Client: The target is the Protein NO VEIN C-terminal domain-containing protein from Pseudomonadaceae.

Target sequence: MNTTQWLDLFGRAFHDMEKSLEQVLQLSSCREHWIQAQISLHAWFNDELEIWTDLPIGDRRKADLYALSEDGKPSMVAEVKCLGDISYAKCLDGDWSVRADVERLNAFECPTRLFILVIAKGERETNTGRRLREDEWVAGRECITVDLEFALVRMWAL

Starting minibinder: MTYFRQALVDILKIKARQLGNDEALDRLNDLQKALADFEKENGGDVDVEDLTDEQMQFFERIFGQIMEVVEMLKATIKEQAAAQ

Here is the predicted structure of the unmutated complex.
Amino acid sequence: MNTTQWLDLFGRAFHDMEKSLEQVLQLSSCREHWIQAQISLHAWFNDELEIWTDLPIGDRRKADLYALSEDGKPSMVAEVKCLGDISYAKCLDGDWSVRADVERLNAFECPTRLFILVIAKGERETNTGRRLREDEWVAGRECITVDLEFALVRMWAL
Amino acid sequence: MTYFRQALVDILKIKARQLGNDEALDRLNDLQKALADFEKENGGDVDVEDLTDEQMQFFERIFGQIMEVVEMLKATIKEQAAAQ
């Protein structure tokens, strides 16, 4: 699978979970795990591909989602972040920030590295929302936007 | 470790109910109990970096059992499509 095919798979998975996201995005602590599980099951049922989480890759590094090639090397890694009403400054530049996730993801030696941002709809137009759409560290990278009823999903290939 | 697998089980139970596969649902209930028991015995969830060999073997077993259910449900979907 190339990067475009991975982005298409993820896009189809997000469309399949569209209605569930209304309730899932209200959860405070487990929403990313649910989204990850739904993506893995979508791939297994519809594409005969194994996508996993929480297993070590290499020297103790882990990714939210990953797939292996036949030789056991990573063929895809992805990080998923859900954003709601959290301040943009804490979301972008803190220890648990979007920038930290992207930097960690860039450290993987893998042909397809995806950063996936799930933004709950109903957020007022804010500096946070505008900056997430236009942040310079993702500019000029391949990106897919999935416009769902209850969320906007942004996916970047790094 | 347990939260992702709990989410898998929850989603699969919905699918098993929709398909009317009671055997799959029974296996998923057993998996749900096994994950809950693991969390109780270990004082919560465990990070992959901190797994003992015994804990790793537990999650490998859970993985195999989840995959058996996935194959059962795929077979049910195939059978129901053929009957249409």

Consultant: Every structure and binding outcome here is a computed prediction, plausible but not measured.

Client: In the first round, is the binder swap Phe4→Tyr expected to raise or lower affinity?

Consultant: It is expected to raise it. Phe4, in the binder's first helix, rests against the target's Gln36, Ala37 and Thr53. Tyrosine keeps those contacts and adds a hydrogen bond to target Ser40, so its hydroxyl probably explains the gain. Binder Ala7 also meets target Trp34. This variant becomes the parent sequence, the best so far and the base for further swaps.

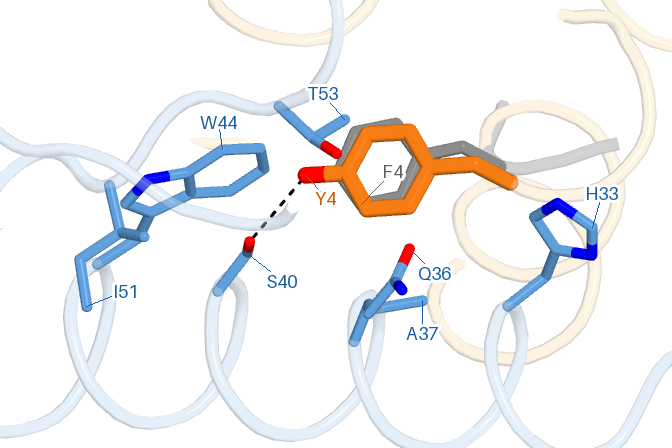
Phe4→Tyr, with the old side chain gray, the new one orange, and target residues including Gln36, Ala37, Ser40 and Thr53 blue. The close-ups each come from a single predicted structure, whose polar contacts are dashed; a bond that most other predictions lack is treated as absent in the text.

Client: Summarise what Asp47→Tyr does to binding.

Consultant: Predicted binding is greatly reduced. Neither residue at this binder loop position holds a lasting contact with the target. Binder Met1 loses target Asp54, but that hardly explains so large a drop.

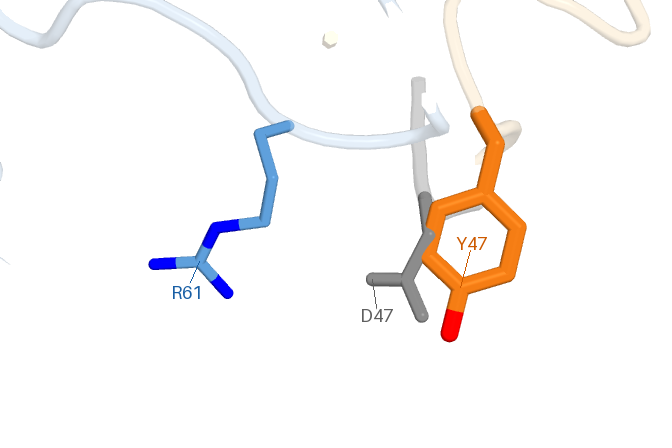
Asp47→Tyr, shown with target Arg61.

Client: I was wondering whether Glu49→Phe makes this a weaker binder.

Consultant: It is predicted to be stronger, in fact. Glu49, in the binder's loop, only grazes target Arg60, whereas phenylalanine lies against Pro56, Arg60, Arg61 and Lys62. Despite this patch's positive charge, proline and the long carbon stems of arginine and lysine can offer a ring nonpolar surface. Phe49 joins the parent sequence.

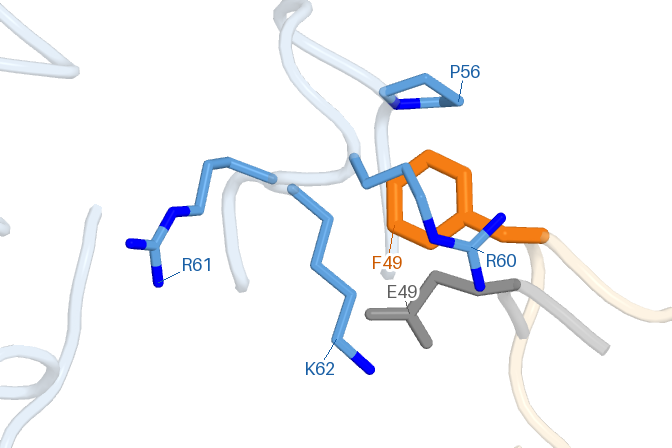
Glu49→Phe beside target Pro56, Arg60, Arg61 and Lys62.

Client: I'm curious whether Phe49→Val with Lys74→Gly holds the target more firmly than the parent sequence does.

Consultant: No, far less firmly, as modelled. Valine gives up the ring's patch and just brushes target Arg60. In the binder's third helix, Lys74 hydrogen-bonds to the target's Trp44 backbone, leans on Phe45 and forms a salt bridge with Glu48; glycine retains only a faint touch on Phe45. Both losses could matter, and this round cannot separate them.

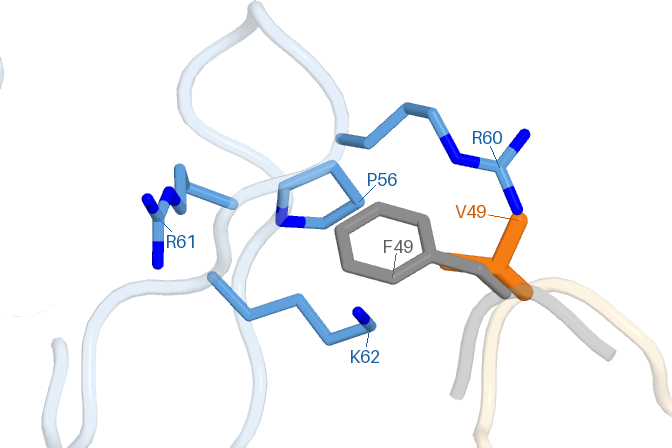
Phe49→Val beside target Pro56, Arg60, Arg61 and Lys62.

Client: Before I order Ile11→Gln with Val48→Met, does the pair hurt binding?

Consultant: Yes, predicted binding suffers. Ile11, in the binder's first helix, sits against target Trp34, Ala37, Gln38 and Leu41. Glutamine keeps these neighbours and adds hydrogen bonds to the target's backbone, but a polar amide may suit this largely greasy site poorly. In the loop, Met48 nearly loses valine's contact with target Asp54. Either swap could be responsible.

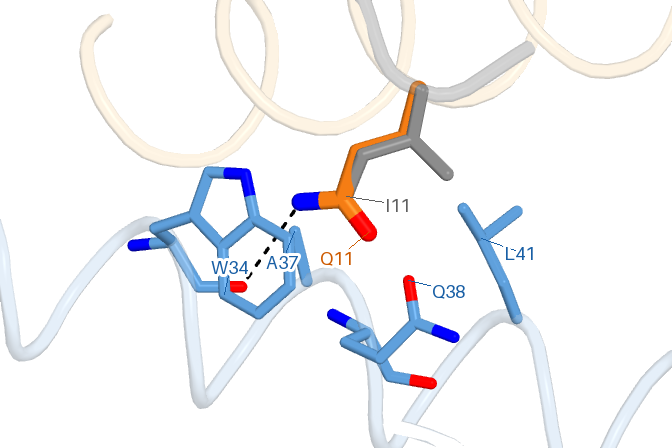
Ile11→Gln among target Trp34, Ala37, Gln38 and Leu41.

Client: Is Phe49→Asp expected to enhance or reduce affinity?

Consultant: It is expected to reduce it. Aspartate makes a salt bridge with target Lys62 but gives up the ring's packing across Pro56, Arg60, Arg61 and Lys62. A charge pair, which must compete with water, seems to be worth less here than broad nonpolar contact.

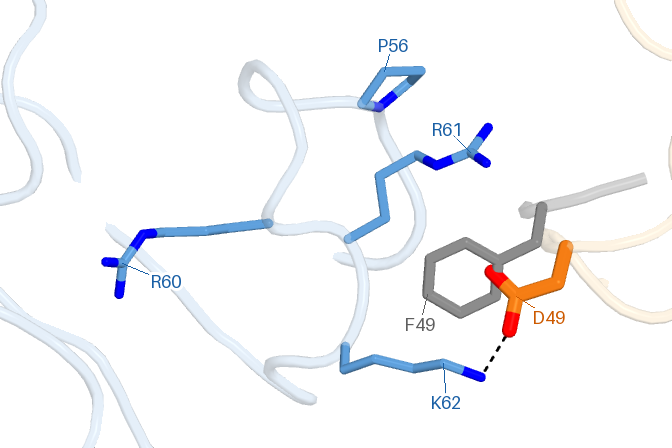
Phe49→Asp with target Pro56, Arg60, Arg61 and Lys62.

Client: Sum up the binding consequence of Tyr4→Leu.

Consultant: Much weaker binding is predicted. Leucine keeps target Gln36 and Thr53 and reaches His33, but loses Ala37 and the hydrogen bond to Ser40. Binder Arg5 gains polar links to target Thr53 and Asp54, apparently too little to replace the ring and its hydroxyl.

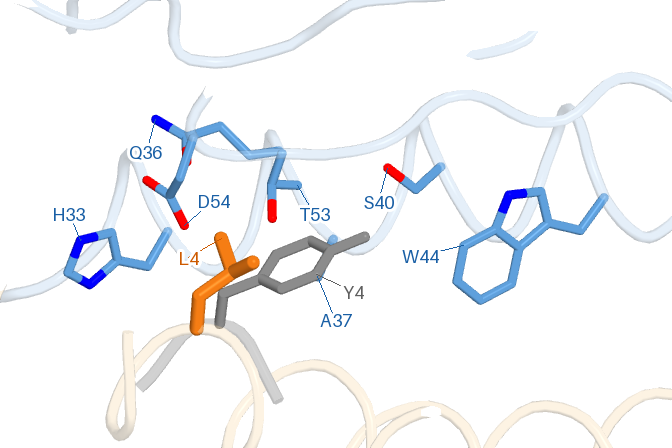
Tyr4→Leu with target residues including His33, Gln36, Ala37, Ser40 and Thr53.

Client: Can you tell me whether Tyr4→His weakens the binder?

Consultant: Yes, it is computed to be far weaker. Histidine still touches target Gln36, Ala37 and Thr53, but no longer Ser40. An aromatic ring alone seems insufficient, and this smaller, more polar one probably lacks tyrosine's reach.

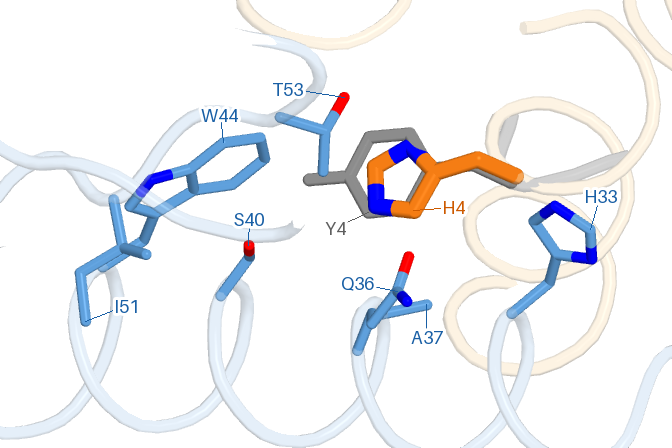
Tyr4→His with target residues including Gln36, Ala37, Ser40 and Thr53.

Client: Does Lys74→Trp leave the target more firmly bound than the parent sequence does?

Consultant: No, less firmly, by prediction. Tryptophan lies against target Phe45 and Glu48, but the salt bridge to Glu48 and the hydrogen bond to the Trp44 backbone are gone. Lysine probably suits this spot because it combines a nonpolar stem with a charged tip.

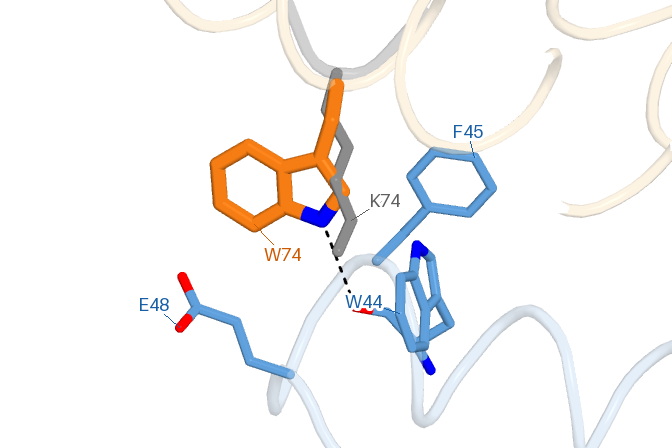
Lys74→Trp beside target Trp44, Phe45 and Glu48.

Client: Before Leu8→Arg goes on the order sheet, does it hurt binding?

Consultant: Yes, binding is expected to suffer badly. Leu8, in the binder's first helix, nestles against target Ala37, Leu41 and Trp44. The arginine variant cannot be placed reliably on the target, so its contacts are unknown. Pushing a charge into that hydrophobic patch is the likely problem.

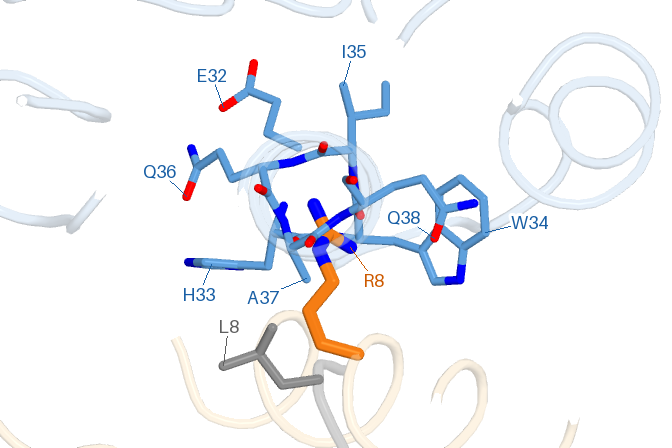
Leu8→Arg, overlaid on the parent sequence's pose, with target residues Glu32 through Gln38.

Client: Are Lys13→Ile and Phe63→Gln together expected to enhance or reduce affinity?

Consultant: They are expected to enhance it. Position 13, in the binder's first helix, has no stable target contact before or after. In the third helix, Phe63 touches target Trp44 and Trp52, while glutamine keeps only Trp52. The contacts don't explain the gain, and neither swap can take the credit alone. Both enter the parent sequence.

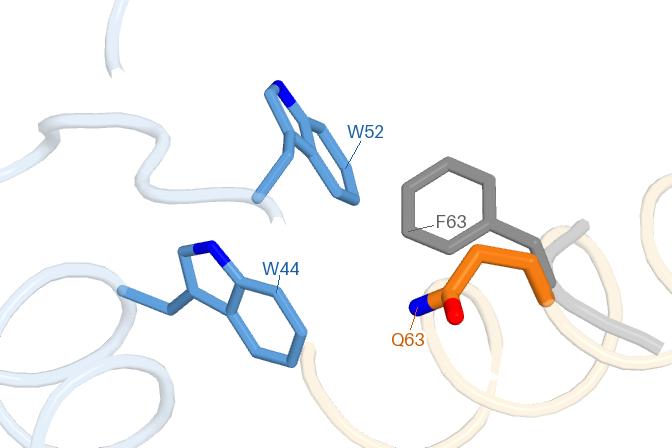
Phe63→Gln beside target Trp44 and Trp52.

Client: Summarise the effect of Lys15→Leu with Val70→Ile.

Consultant: Predicted binding is essentially unaltered. In the binder's first helix, leucine meets target Phe45 as Lys15 does. In the third, isoleucine keeps valine's contacts with target Trp44 and Phe45 and extends to Leu41. The added contact brings the pair no clear benefit, so the parent sequence stays.

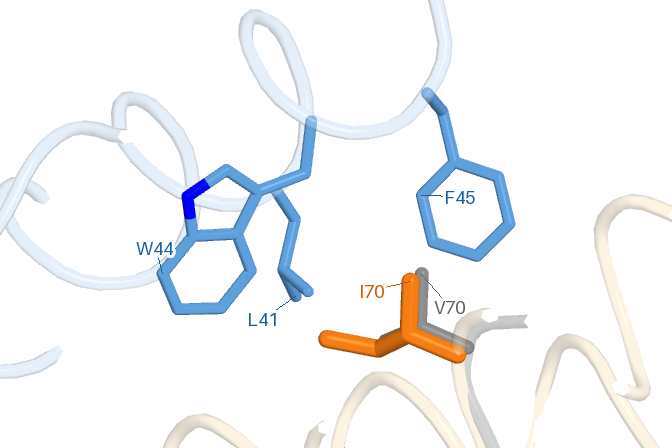
Val70→Ile with target Leu41, Trp44 and Phe45.

Client: I was wondering whether Leu8→Met with Gln63→Lys gives a weaker binder.

Consultant: Yes, a weaker one is predicted. Methionine holds target Ala37 and Leu41 but loses Trp44, while lysine touches target Trp52 as glutamine does. Binder Lys74 also loses its hydrogen bond to the Trp44 backbone. A looser fit around Trp44 may be the cause, though neither swap is tested alone.

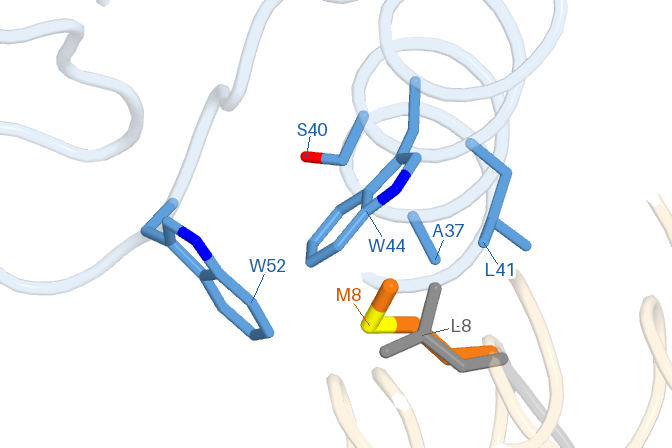
Leu8→Met with target residues including Ala37, Leu41 and Trp44.

Client: I'm curious whether Ile66→Trp grips the target more firmly than the parent sequence.

Consultant: No, far less firmly, according to the prediction. Ile66, in the binder's third helix, makes no persistent target contact, and tryptophan only skims target Trp52. Meanwhile binder Leu8 loses target Ala37, binder Val48 loses target Asp54, and binder Lys74 loses its bond to target Trp44. The bulky ring may disturb how the binder sits.

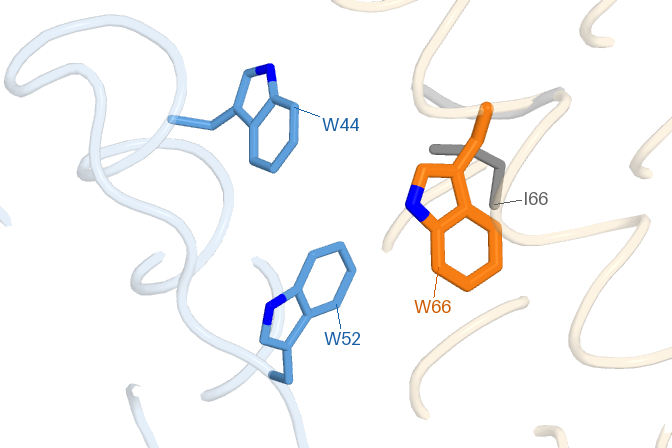
Ile66→Trp near target Trp44 and Trp52.

Client: Before I order Ala7→Leu, tell me: does it hurt binding?

Consultant: Yes, modelled binding suffers. Ala7, in the binder's first helix, touches target Trp34, while leucine meets His33 and Ala37 instead. Binder Tyr3 loses target Cys30 and His33, and binder Tyr4 loses its packing against target Ser40, though it gains hydrogen bonds to the target's backbone. The larger side chain probably nudges this end of the helix aside.

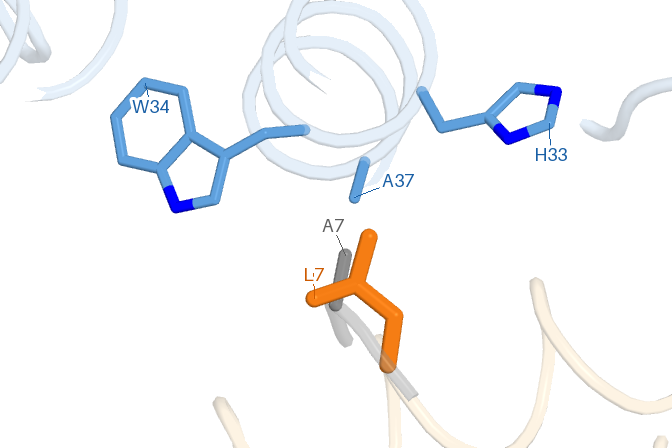
Ala7→Leu beside target His33, Trp34 and Ala37.

Client: Is Phe49→Leu expected to raise or lower affinity?

Consultant: It is expected to do neither. Leucine still covers target Pro56, Arg60 and Arg61, losing Lys62 but adding a backbone hydrogen bond to Arg60. This suggests that the patch wants a sizeable hydrophobic side chain, not necessarily a ring. The parent sequence keeps Phe49.

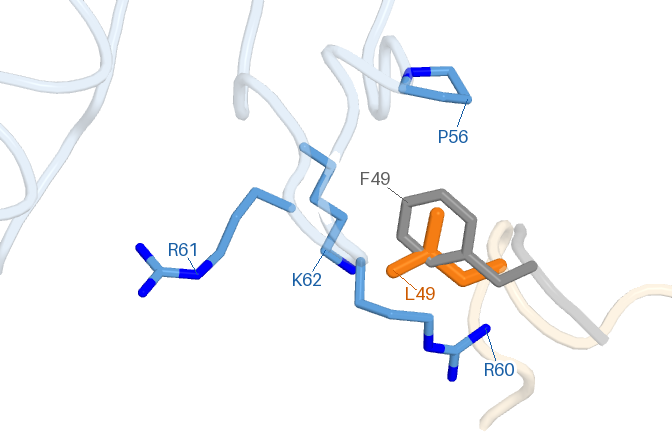
Phe49→Leu with target Pro56, Arg60, Arg61 and Lys62.

Client: What is the binding consequence of Asp50→Pro?

Consultant: Reduced binding is predicted. Asp50, in the binder's loop, forms a salt bridge with target Arg60, whereas proline finds no lasting partner. Binder Phe49 also slips off target Arg60 and Arg61 and meets Asp54. Both the lost charge and proline's rigid backbone may contribute.

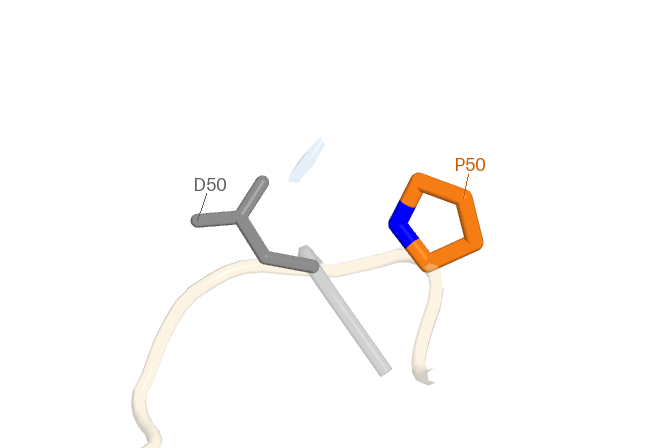
Asp50→Pro, with the old binder overlaid on the new pose and no target residue near enough to draw.

Client: Which design comes out best overall?

Consultant: The one carrying Phe4→Tyr, Lys13→Ile, Glu49→Phe and Phe63→Gln. It is predicted to bind far better than the start, with a confidently modelled interface.

Its sequence: MTYYRQALVDILIIKARQLGNDEALDRLNDLQKALADFEKENGGDVDVFDLTDEQMQFFERIQGQIMEVVEMLKATIKEQAAAQ

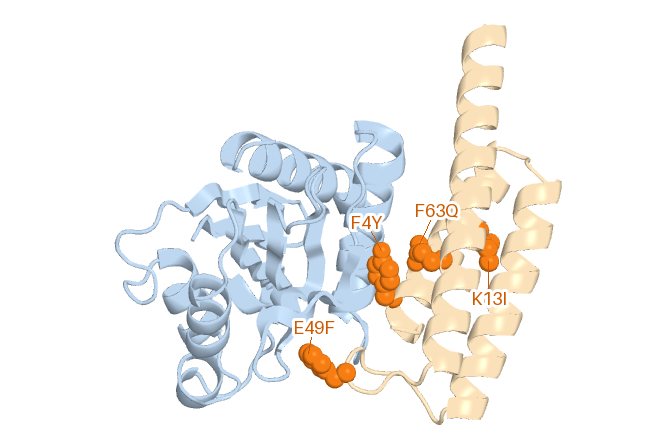
The final complex, with the target pale blue, the binder pale orange and side chains that differ from the start as orange spheres.

Client: What does this target want from a binder?

Consultant: The predictions favor hydrophobic packing along the target helix from His33 to Phe45, with a few well-placed polar groups. On the binder's first helix, that means Tyr4 reaching target Ser40, a small Ala7, and Leu8 against target Ala37, Leu41 and Trp44, probably with a nonpolar Ile11 alongside. On the third helix, Met67, Val70, Leu73 and Ile77 cover the target's aromatic Trp44, Phe45 and Trp52, while Lys74 pairs with target Glu48. The binder's loop does best with phenylalanine or leucine at 49 and with Asp50 facing target Arg60. Binder Ile13 and Gln63 are supported only as a pair.

In the binder, the predictions disfavor leucine or histidine at 4, arginine at 8, extra bulk at 7 or 66, an acidic residue at 49, proline at 50 and giving up lysine at 74. They also favor keeping Asp47 over tyrosine, so a position without a lasting target contact is not necessarily free to change.